# Side-chain swaps in a nanobody against a DsbA family protein

The target was a DsbA family protein from Acetobacteraceae.

Target sequence: MLTGLKAGEQVSMVDPVLRLASAHYGLVGRQGAARVYMVIDPLCPFSTRAFSTLRAAIEEGRIQLALVPISINDHENGGASTLAALELLSASAAEMGDTWRRISNLGHAEPDHTPNDTAQAALTLNLAAAHAIQMRGTPTFVWKDRLGVSRKEAGVPDDINQFLASLPPHE

Starting nanobody (VHH), numbered sequentially along the chain: QVQLQESGGGLVQPGGSLRLSCAASGFTFSIIYMRWYRQAPGEEREFVAFISTKIGLTNYADSVKGRFTISRDNGKNTLYLQMNSLKPEDTAVYFCVAQVRGRSDSWGQGTQVTVSS

Folding the sequences together gives this model.
Amino acid sequence: MLTGLKAGEQVSMVDPVLRLASAHYGLVGRQGAARVYMVIDPLCPFSTRAFSTLRAAIEEGRIQLALVPISINDHENGGASTLAALELLSASAAEMGDTWRRISNLGHAEPDHTPNDTAQAALTLNLAAAHAIQMRGTPTFVWKDRLGVSRKEAGVPDDINQFLASLPPHE
Amino acid sequence: QVQLQESGGGLVQPGGSLRLSCAASGFTFSIIYMRWYRQAPGEEREFVAFISTKIGLTNYADSVKGRFTISRDNGKNTLYLQMNSLKPEDTAVYFCVAQVRGRSDSWGQGTQVTVSS
């Protein structure tokens, strides 16, 4: 039931955790940690800053990021986001995080990299998933909290400790 | 350094076609991406089309997708923009842009495209 919605306020009618679980993503951090989906544009500075902010929590085994690459910044960077997203989606799930670090340091996709045949389809699916969860920008974080409620938050966490406290206990 | 010279602009009726060219010279071996941008009077520059020089991948702004085609010649020193099904909203100065490895950009001086009856 959509009771309580106001004109111009539309919440997603799809569970964003379930929707992103079927998207194409890479994994950073240990298996068994609380999983947090992170929808990113690889050349978005807010996405790269958020990744850096979460480094300690990932290394300590408190979270596992599921990185969901999309390309929403082509209009700002002259089409470069799509190439960067395609390179991430050509990498294995285990390699995607390291691939993103290299792209962020270069400021663009590796010029000689040819995306594999499945990368474009994966990007299309990820963009559809981002639309379905009514994402407002990158980064967007999606997770199940300790009470089992699906959460969606746009932007760099203002209070990393409060964010981490909302997660289920790690194993 | 890289120098860029656009040509092929002009006046065309709505629904018409035009092909823009951009000749690149200088240290062209370091160019990794080439692009077209456009700027209408009183507006900010707008991304139009992109091509990677090594592998030929292309990307387009949503507003031109399906109507415009970016390409390069066999010698790869000339960039093209084929513009079909032109609309009055496509009226702008069109710029050729080359990105050199390491984020340096070179800009041409632009060529005027006017779509008017």
């Amino acid at each position: 039931m959509l009771t309580g919605l106001k004109a111009g306020e539309q919440v997603s009618m799809v569970d964003p955790v379930l929707r992103l679980a079927s998207a194409h993503y890479g994994l950073v951090g240990r298996q068994g940690a609380a999983r947090v989906y992170m929808v990113i544009d690889p050349l978005c500075p807010f996405s790269t800053r958020a990744f850096s902010t979460l480094r300690a929590a990932i290394e300590e085994g408190r979270i596992q990021l599921a990185l969901v690459p999309i390309s929403i910044n082509d209009h700002e960077n002259g089409g470069a986001s799509t190439l960067a997203a395609l390179e991430l989606l050509s990498a294995s799930a285990a390699e995607m995080g390291d691939t993103w670090r290299r792209i962020s340091n270069l400021g663009h996709a590796e010029p000689d990299h040819t995306p594999n045949d499945t990368a474009q389809a994966a990007l299309t699916l990820n963009l559809a998933a981002a639309h379905a969860i009514q994402m407002r920008g990158t980064p967007t974080f999606v997770w199940k909290d300790r009470l089992g409620v699906s959460r969606k938050e746009a932007g760099v966490p203002d209070d990393i400790n409060q964010f981490l406290a909302s997660l289920p206990p790690h194993e | 350094q890289v120098q860029l010279q656009e040509s092929g602009g002009g006046l065309v009726q709505p629904g018409g076609s035009l092909r823009l060219s951009c000749a690149a010279s200088g240290f062209t071996f370091s160019i990794i991406y080439m692009r077209w941008y456009r700027q209408a009077p009183g507006e900010e520059r707008e991304f139009v089309a992109f091509i990677s020089t090594k592998i030929g991948l292309t990307n387009y702004a949503d507003s031109v997708k399906g109507r415009f085609t970016i390409s390069r010649d066999n010698g790869k020193n000339t960039l093209y923009l084929q513009m079909n099904s032109l609309k009055p909203e496509d009226t702008a100065v069109y710029f050729c842009v080359a990105q050199v490895r390491g984020r340096s950009d070179s800009w041409g001086q632009g060529t005027q495209v006017t779509v008017s009856s």

All structures and binding effects described here came from computation rather than measurement.

## CDR2 and CDR1 near the target's 108–112 loop

The first step, K54R in CDR2, performed about as well as the starting nanobody in silico. Lys54 had rested against target Pro111, and Arg54 kept that contact while adding a salt bridge to target Asp112. Binder Arg35 also gained a contact with target Asn77. These additions brought no clear benefit, and the swap was not kept.

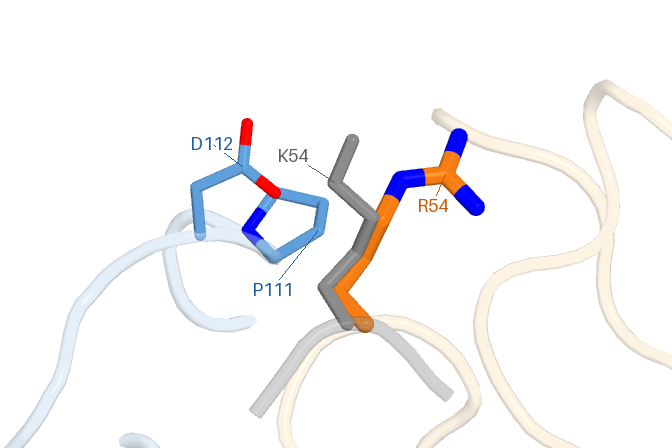
K54R beside target Pro111 and Asp112, with the old side chain in gray, the new one in orange and target residues in blue. Here and below, any dashes link polar atoms that lie close in one sampled model; the text counts only contacts that most of the models share.

The neighboring swap T53V was predicted to stabilize the complex and gave the new working design. Neither threonine nor valine touched the target consistently, so replacing the hydroxyl with a methyl group may have acted through the shape of CDR2. Binder Phe50 lost its contact with target Gly79, and binder Lys54 left target Pro111 and paired with Asp112.

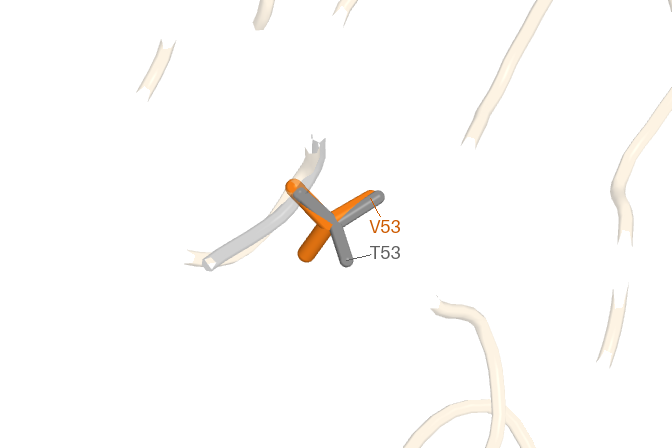
T53V, with no target residue near enough to be drawn.

I32Y+K54H underperformed the working design by a wide margin in silico. Ile32 in CDR1 had lain against target His108 and Pro111, and Lys54 had formed the salt bridge to target Asp112. The variant could not be placed reliably on the target, and this step alone could not apportion the loss.

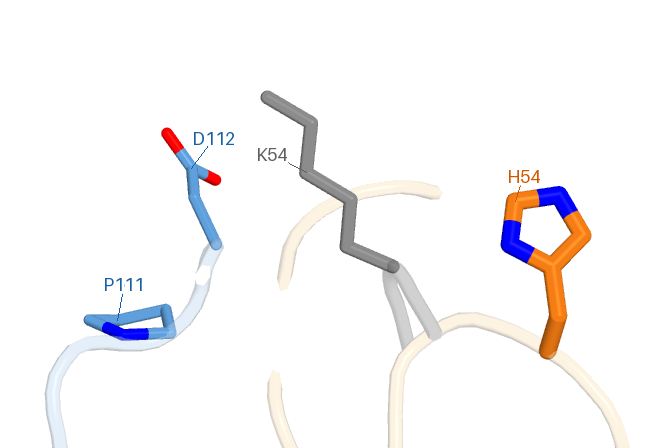
K54H near target Pro111 and Asp112, with the variant overlaid on the earlier design's pose.

On its own, I32F was predicted to destabilize the complex severely. No dependable binding mode remained. Both aromatic replacements had now fared badly, suggesting that the space beside target His108 and Pro111 suited a branched aliphatic side chain better than a bulky ring.

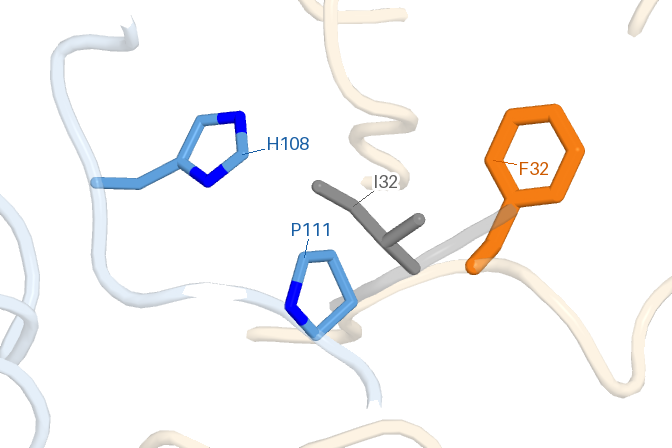
I32F superimposed on the earlier pose, beside target His108 and Pro111.

The charge reversal K54E greatly underperformed in silico. It replaced the salt-bridge partner of target Asp112 with another carboxylate. Repulsion was a plausible cause, although the modelled complex was too uncertain to show it.

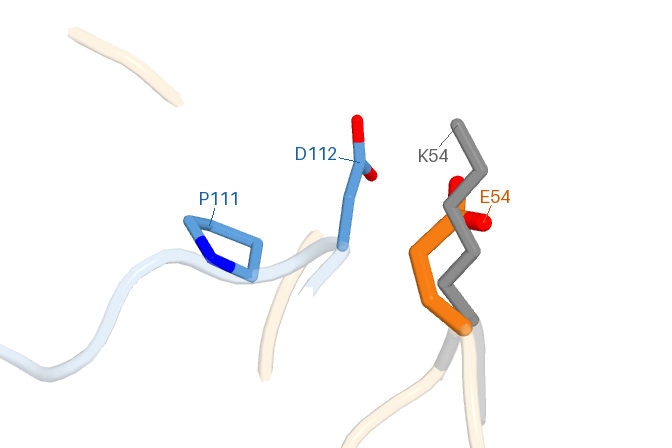
K54E overlaid on the earlier pose, with target Pro111 and Asp112.

K54H alone left the predicted stability essentially unchanged and was not adopted. His54 traded the salt bridge for a hydrogen bond to target Asp112 and leaned against Pro111. A full positive charge therefore seemed dispensable, and I32Y became the likelier source of the loss with I32Y+K54H.

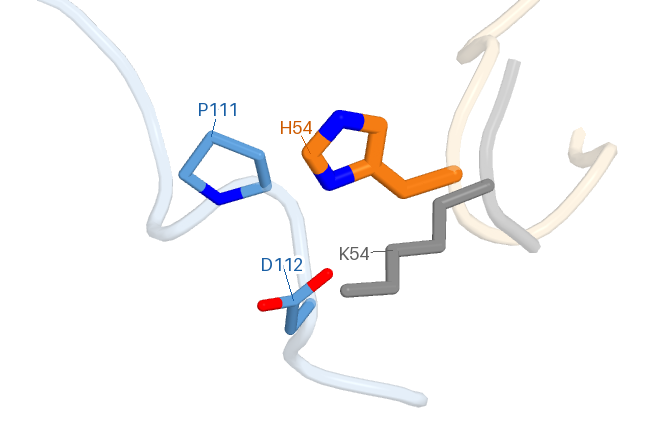
K54H next to target Pro111 and Asp112.

## Paired swaps across CDR2 and CDR3

K54R+V100T underperformed the working design in silico. Arg54 preserved the salt bridge to target Asp112 and added a contact with Pro111, while binder Phe50 regained target Gly79. Position 100 in CDR3 had no lasting contact as either valine or threonine, so the contacts did not explain the decline. Since K54R had been neutral in the starting nanobody, an indirect effect of the more polar Thr100 was possible.

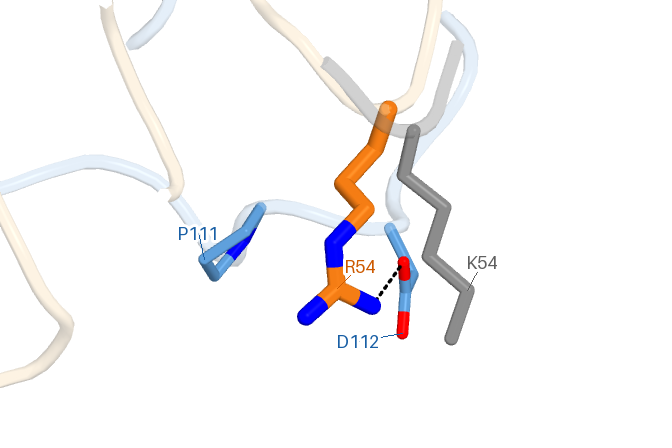
The K54R swap of K54R+V100T, with target Pro111 and Asp112.

A large destabilization was predicted for I55V+N59D, both in CDR2. Ile55 had touched target Asp112, and Asn59 had hydrogen-bonded to target Asp74, Thr82 and the backbone of Gly79. The variant had no trustworthy placement. Aspartate lacks the amide's hydrogen-bond donor and might have repelled target Asp74, but the shorter Val55 could also have contributed.

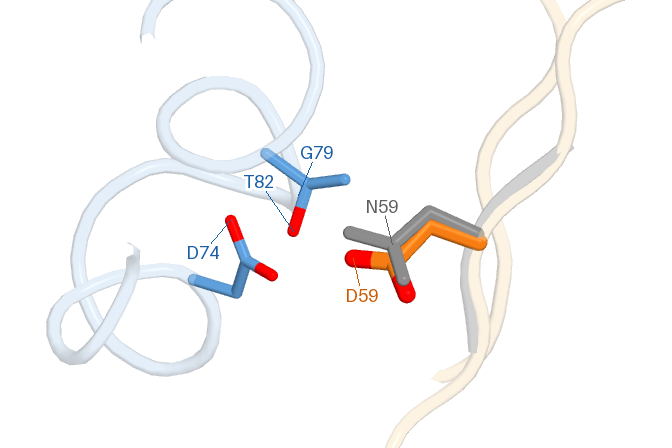
N59D laid over the earlier pose, among target Asp74, Gly79 and Thr82.

The next step, L57Q+R101H, also underperformed heavily in silico. Leu57 in CDR2 had contacted target Pro115, while Arg101 in CDR3 had paired with target Glu110 and lain against Pro111. The new side chains could not be located with confidence. Making a nonpolar contact polar, removing a salt bridge, or both could have accounted for the result.

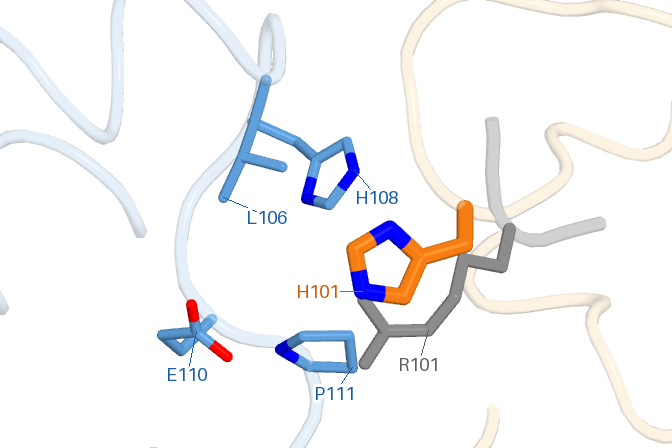
R101H with target Leu106, His108, Glu110 and Pro111.

K54T+I55H was predicted to destabilize the complex strongly. Both original side chains had contacted target Asp112, and no convincing arrangement emerged for their replacements. Because K54H had been tolerated, loss of the salt bridge seemed an insufficient explanation. The β-branched Thr54 or the larger, polar His55 may have fitted poorly against the target loop.

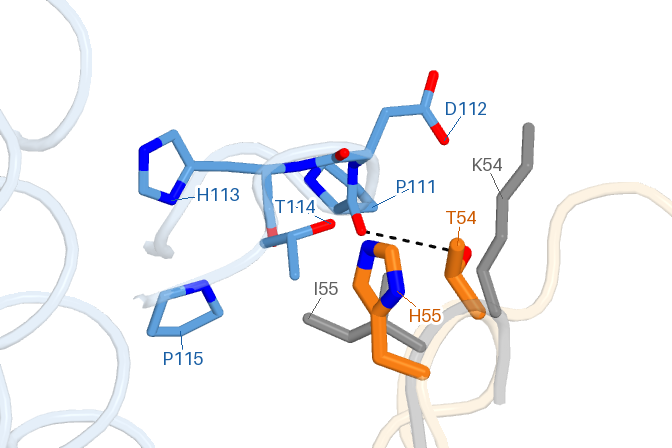
K54T+I55H alongside target Pro111, Asp112, His113, Thr114 and Pro115.

## CDR2 and CDR1 between target Leu83 and Asp112

K54R+L57F outperformed the working design in silico, and both swaps were carried forward with T53V. Whereas Leu57 had touched target Pro115, Phe57 settled against the helical target residues Thr82 and Leu83. Arg54 maintained the salt bridge to target Asp112 and reached Pro111.

Elsewhere, binder Tyr37 gained a hydrogen bond to the backbone of target Glu76, and binder Phe50 met target Gly78 and Gly79. Binder Tyr33 lost its hydrogen bond to the backbone of target Ala109, and binder Arg35 let go of target Gly78. Given the earlier K54R results, the broad ring of Phe57 covering the helix was the more plausible source of the gain, though L57F was never tested alone.

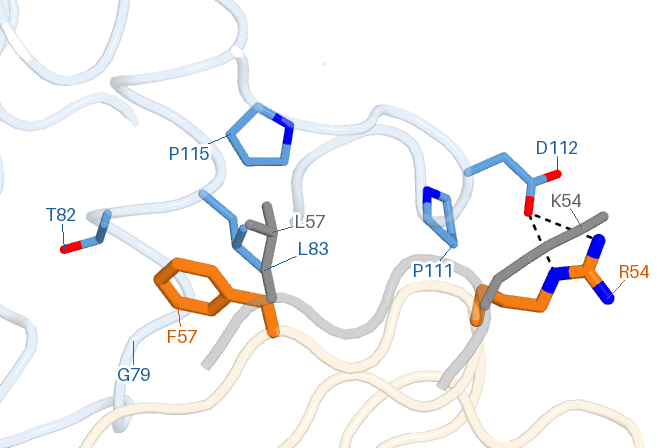
K54R+L57F with target Gly79, Thr82, Leu83, Pro111, Asp112 and Pro115.

With R54S, the nanobody roughly matched the new working design in silico, and Arg54 was retained. Serine gave up the salt bridge and the contact with target Pro111, but still touched Asp112 and hydrogen-bonded to it. As with histidine, a hydrogen-bond donor appeared sufficient.

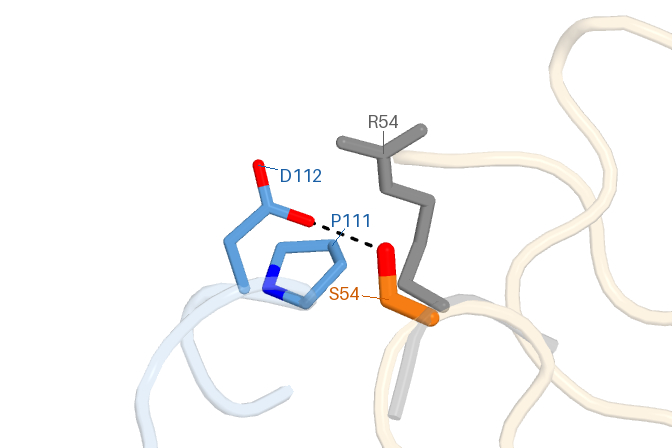
R54S beside target Pro111 and Asp112.

S52L+R101V sharply underperformed in silico. Ser52 in CDR2 had only grazed target Leu83, whereas Arg101 had contacted target Leu106 and formed a salt bridge with Glu110. The variant's binding geometry was unresolved. Valine could not supply that charge pair, and leucine may have crowded position 52, but the two effects were not separated.

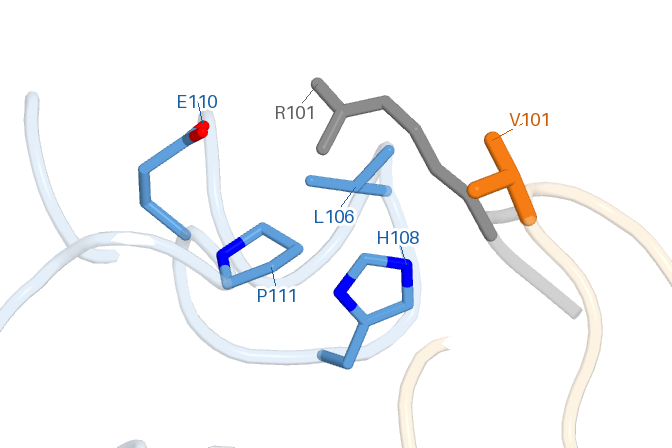
R101V superimposed on the earlier pose, with target Leu106, His108, Glu110 and Pro111.

The single swap S52R was likewise predicted to be highly destabilizing. Serine's marginal contact with target Leu83 gave way to a complex that could not be modelled reliably. Both larger residues tried here had accompanied steep losses, so serine may have mattered chiefly for its small size.

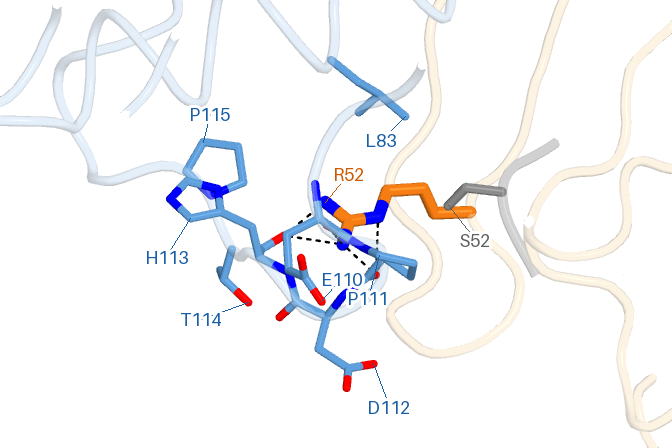
S52R with target Leu83 and the stretch from Glu110 to Pro115.

Y33L+F50G underperformed by a large margin in silico. Tyr33 in CDR1 had covered target Ala80, Leu83 and His108, and Phe50 in CDR2 had covered target Gly78, Gly79 and Leu83. No credible interface was found without them. Flat rings can lie closely over the backbone exposed at glycines and enclose a leucine, so lost packing was a likely cause, although neither swap was isolated.

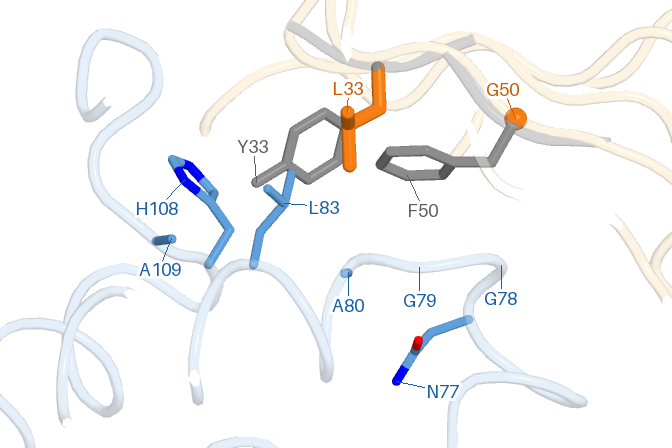
Y33L+F50G overlaid on the earlier pose, with target Asn77 to Ala80, Leu83, His108 and Ala109.

## CDR3 at the edge of the interface

D105E was predicted to stabilize the complex and entered the working design. Neither Asp105 nor Glu105 made a persistent contact with the target. However, nearby binder Arg103 gained a hydrogen bond to the backbone of target Ser104 and a contact with Gly107. Lengthening the acidic side chain by one methylene may have favored a CDR3 conformation that brought Arg103 within reach.

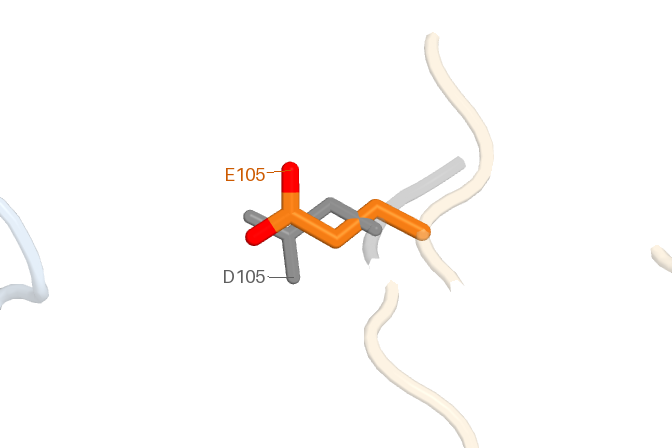
D105E, with no target residue close enough to appear.

## The complete interface

The best design carried T53V+K54R+L57F+D105E. It far outperformed the starting nanobody in silico, and its interface was predicted with confidence.

Final sequence: QVQLQESGGGLVQPGGSLRLSCAASGFTFSIIYMRWYRQAPGEEREFVAFISVRIGFTNYADSVKGRFTISRDNGKNTLYLQMNSLKPEDTAVYFCVAQVRGRSESWGQGTQVTVSS

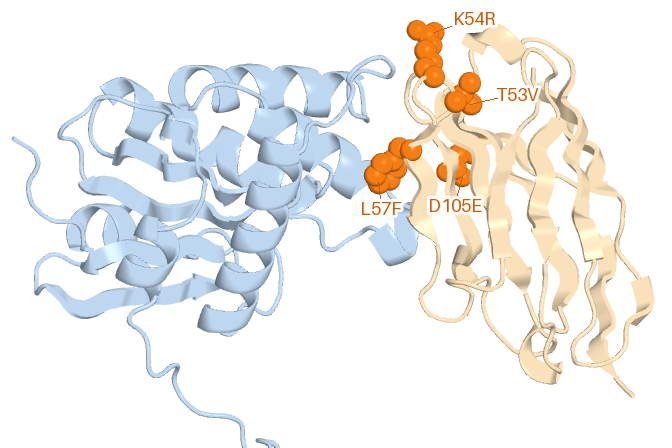
The whole final complex, with the target in pale blue, the binder in pale orange and side chains that differ from the start as orange spheres.

The predictions favored aromatic side chains at binder positions 33, 50 and 57, gathered around target Leu83 and the adjoining surface. Binder Phe47 extended this cover at target Gly78, while binder Tyr37, Arg35 and Asn59 hydrogen-bonded to the target backbone from Glu76 to Gly78. Several of these roles rested on modelled contacts or paired swaps rather than single swaps.

Along the target loop, the favored binder had an aliphatic Ile32 against His108 and Pro111, Ile55 against Pro115, and a positive Arg101 opposite Glu110. Binder position 54 accepted lysine, arginine, histidine or serine as a polar partner for target Asp112. Binder Val53 and Glu105 improved predicted binding without steady contacts of their own, the latter as Arg103 joined the interface.

The predictions argued against an aromatic ring at binder position 32, a negative charge at 54 and bulk at 52. On the less specific evidence of paired swaps, they also disfavored an acid at 59, a polar residue at 57 or 100, and replacement of Ile55, Arg101 or the rings at 33 and 50.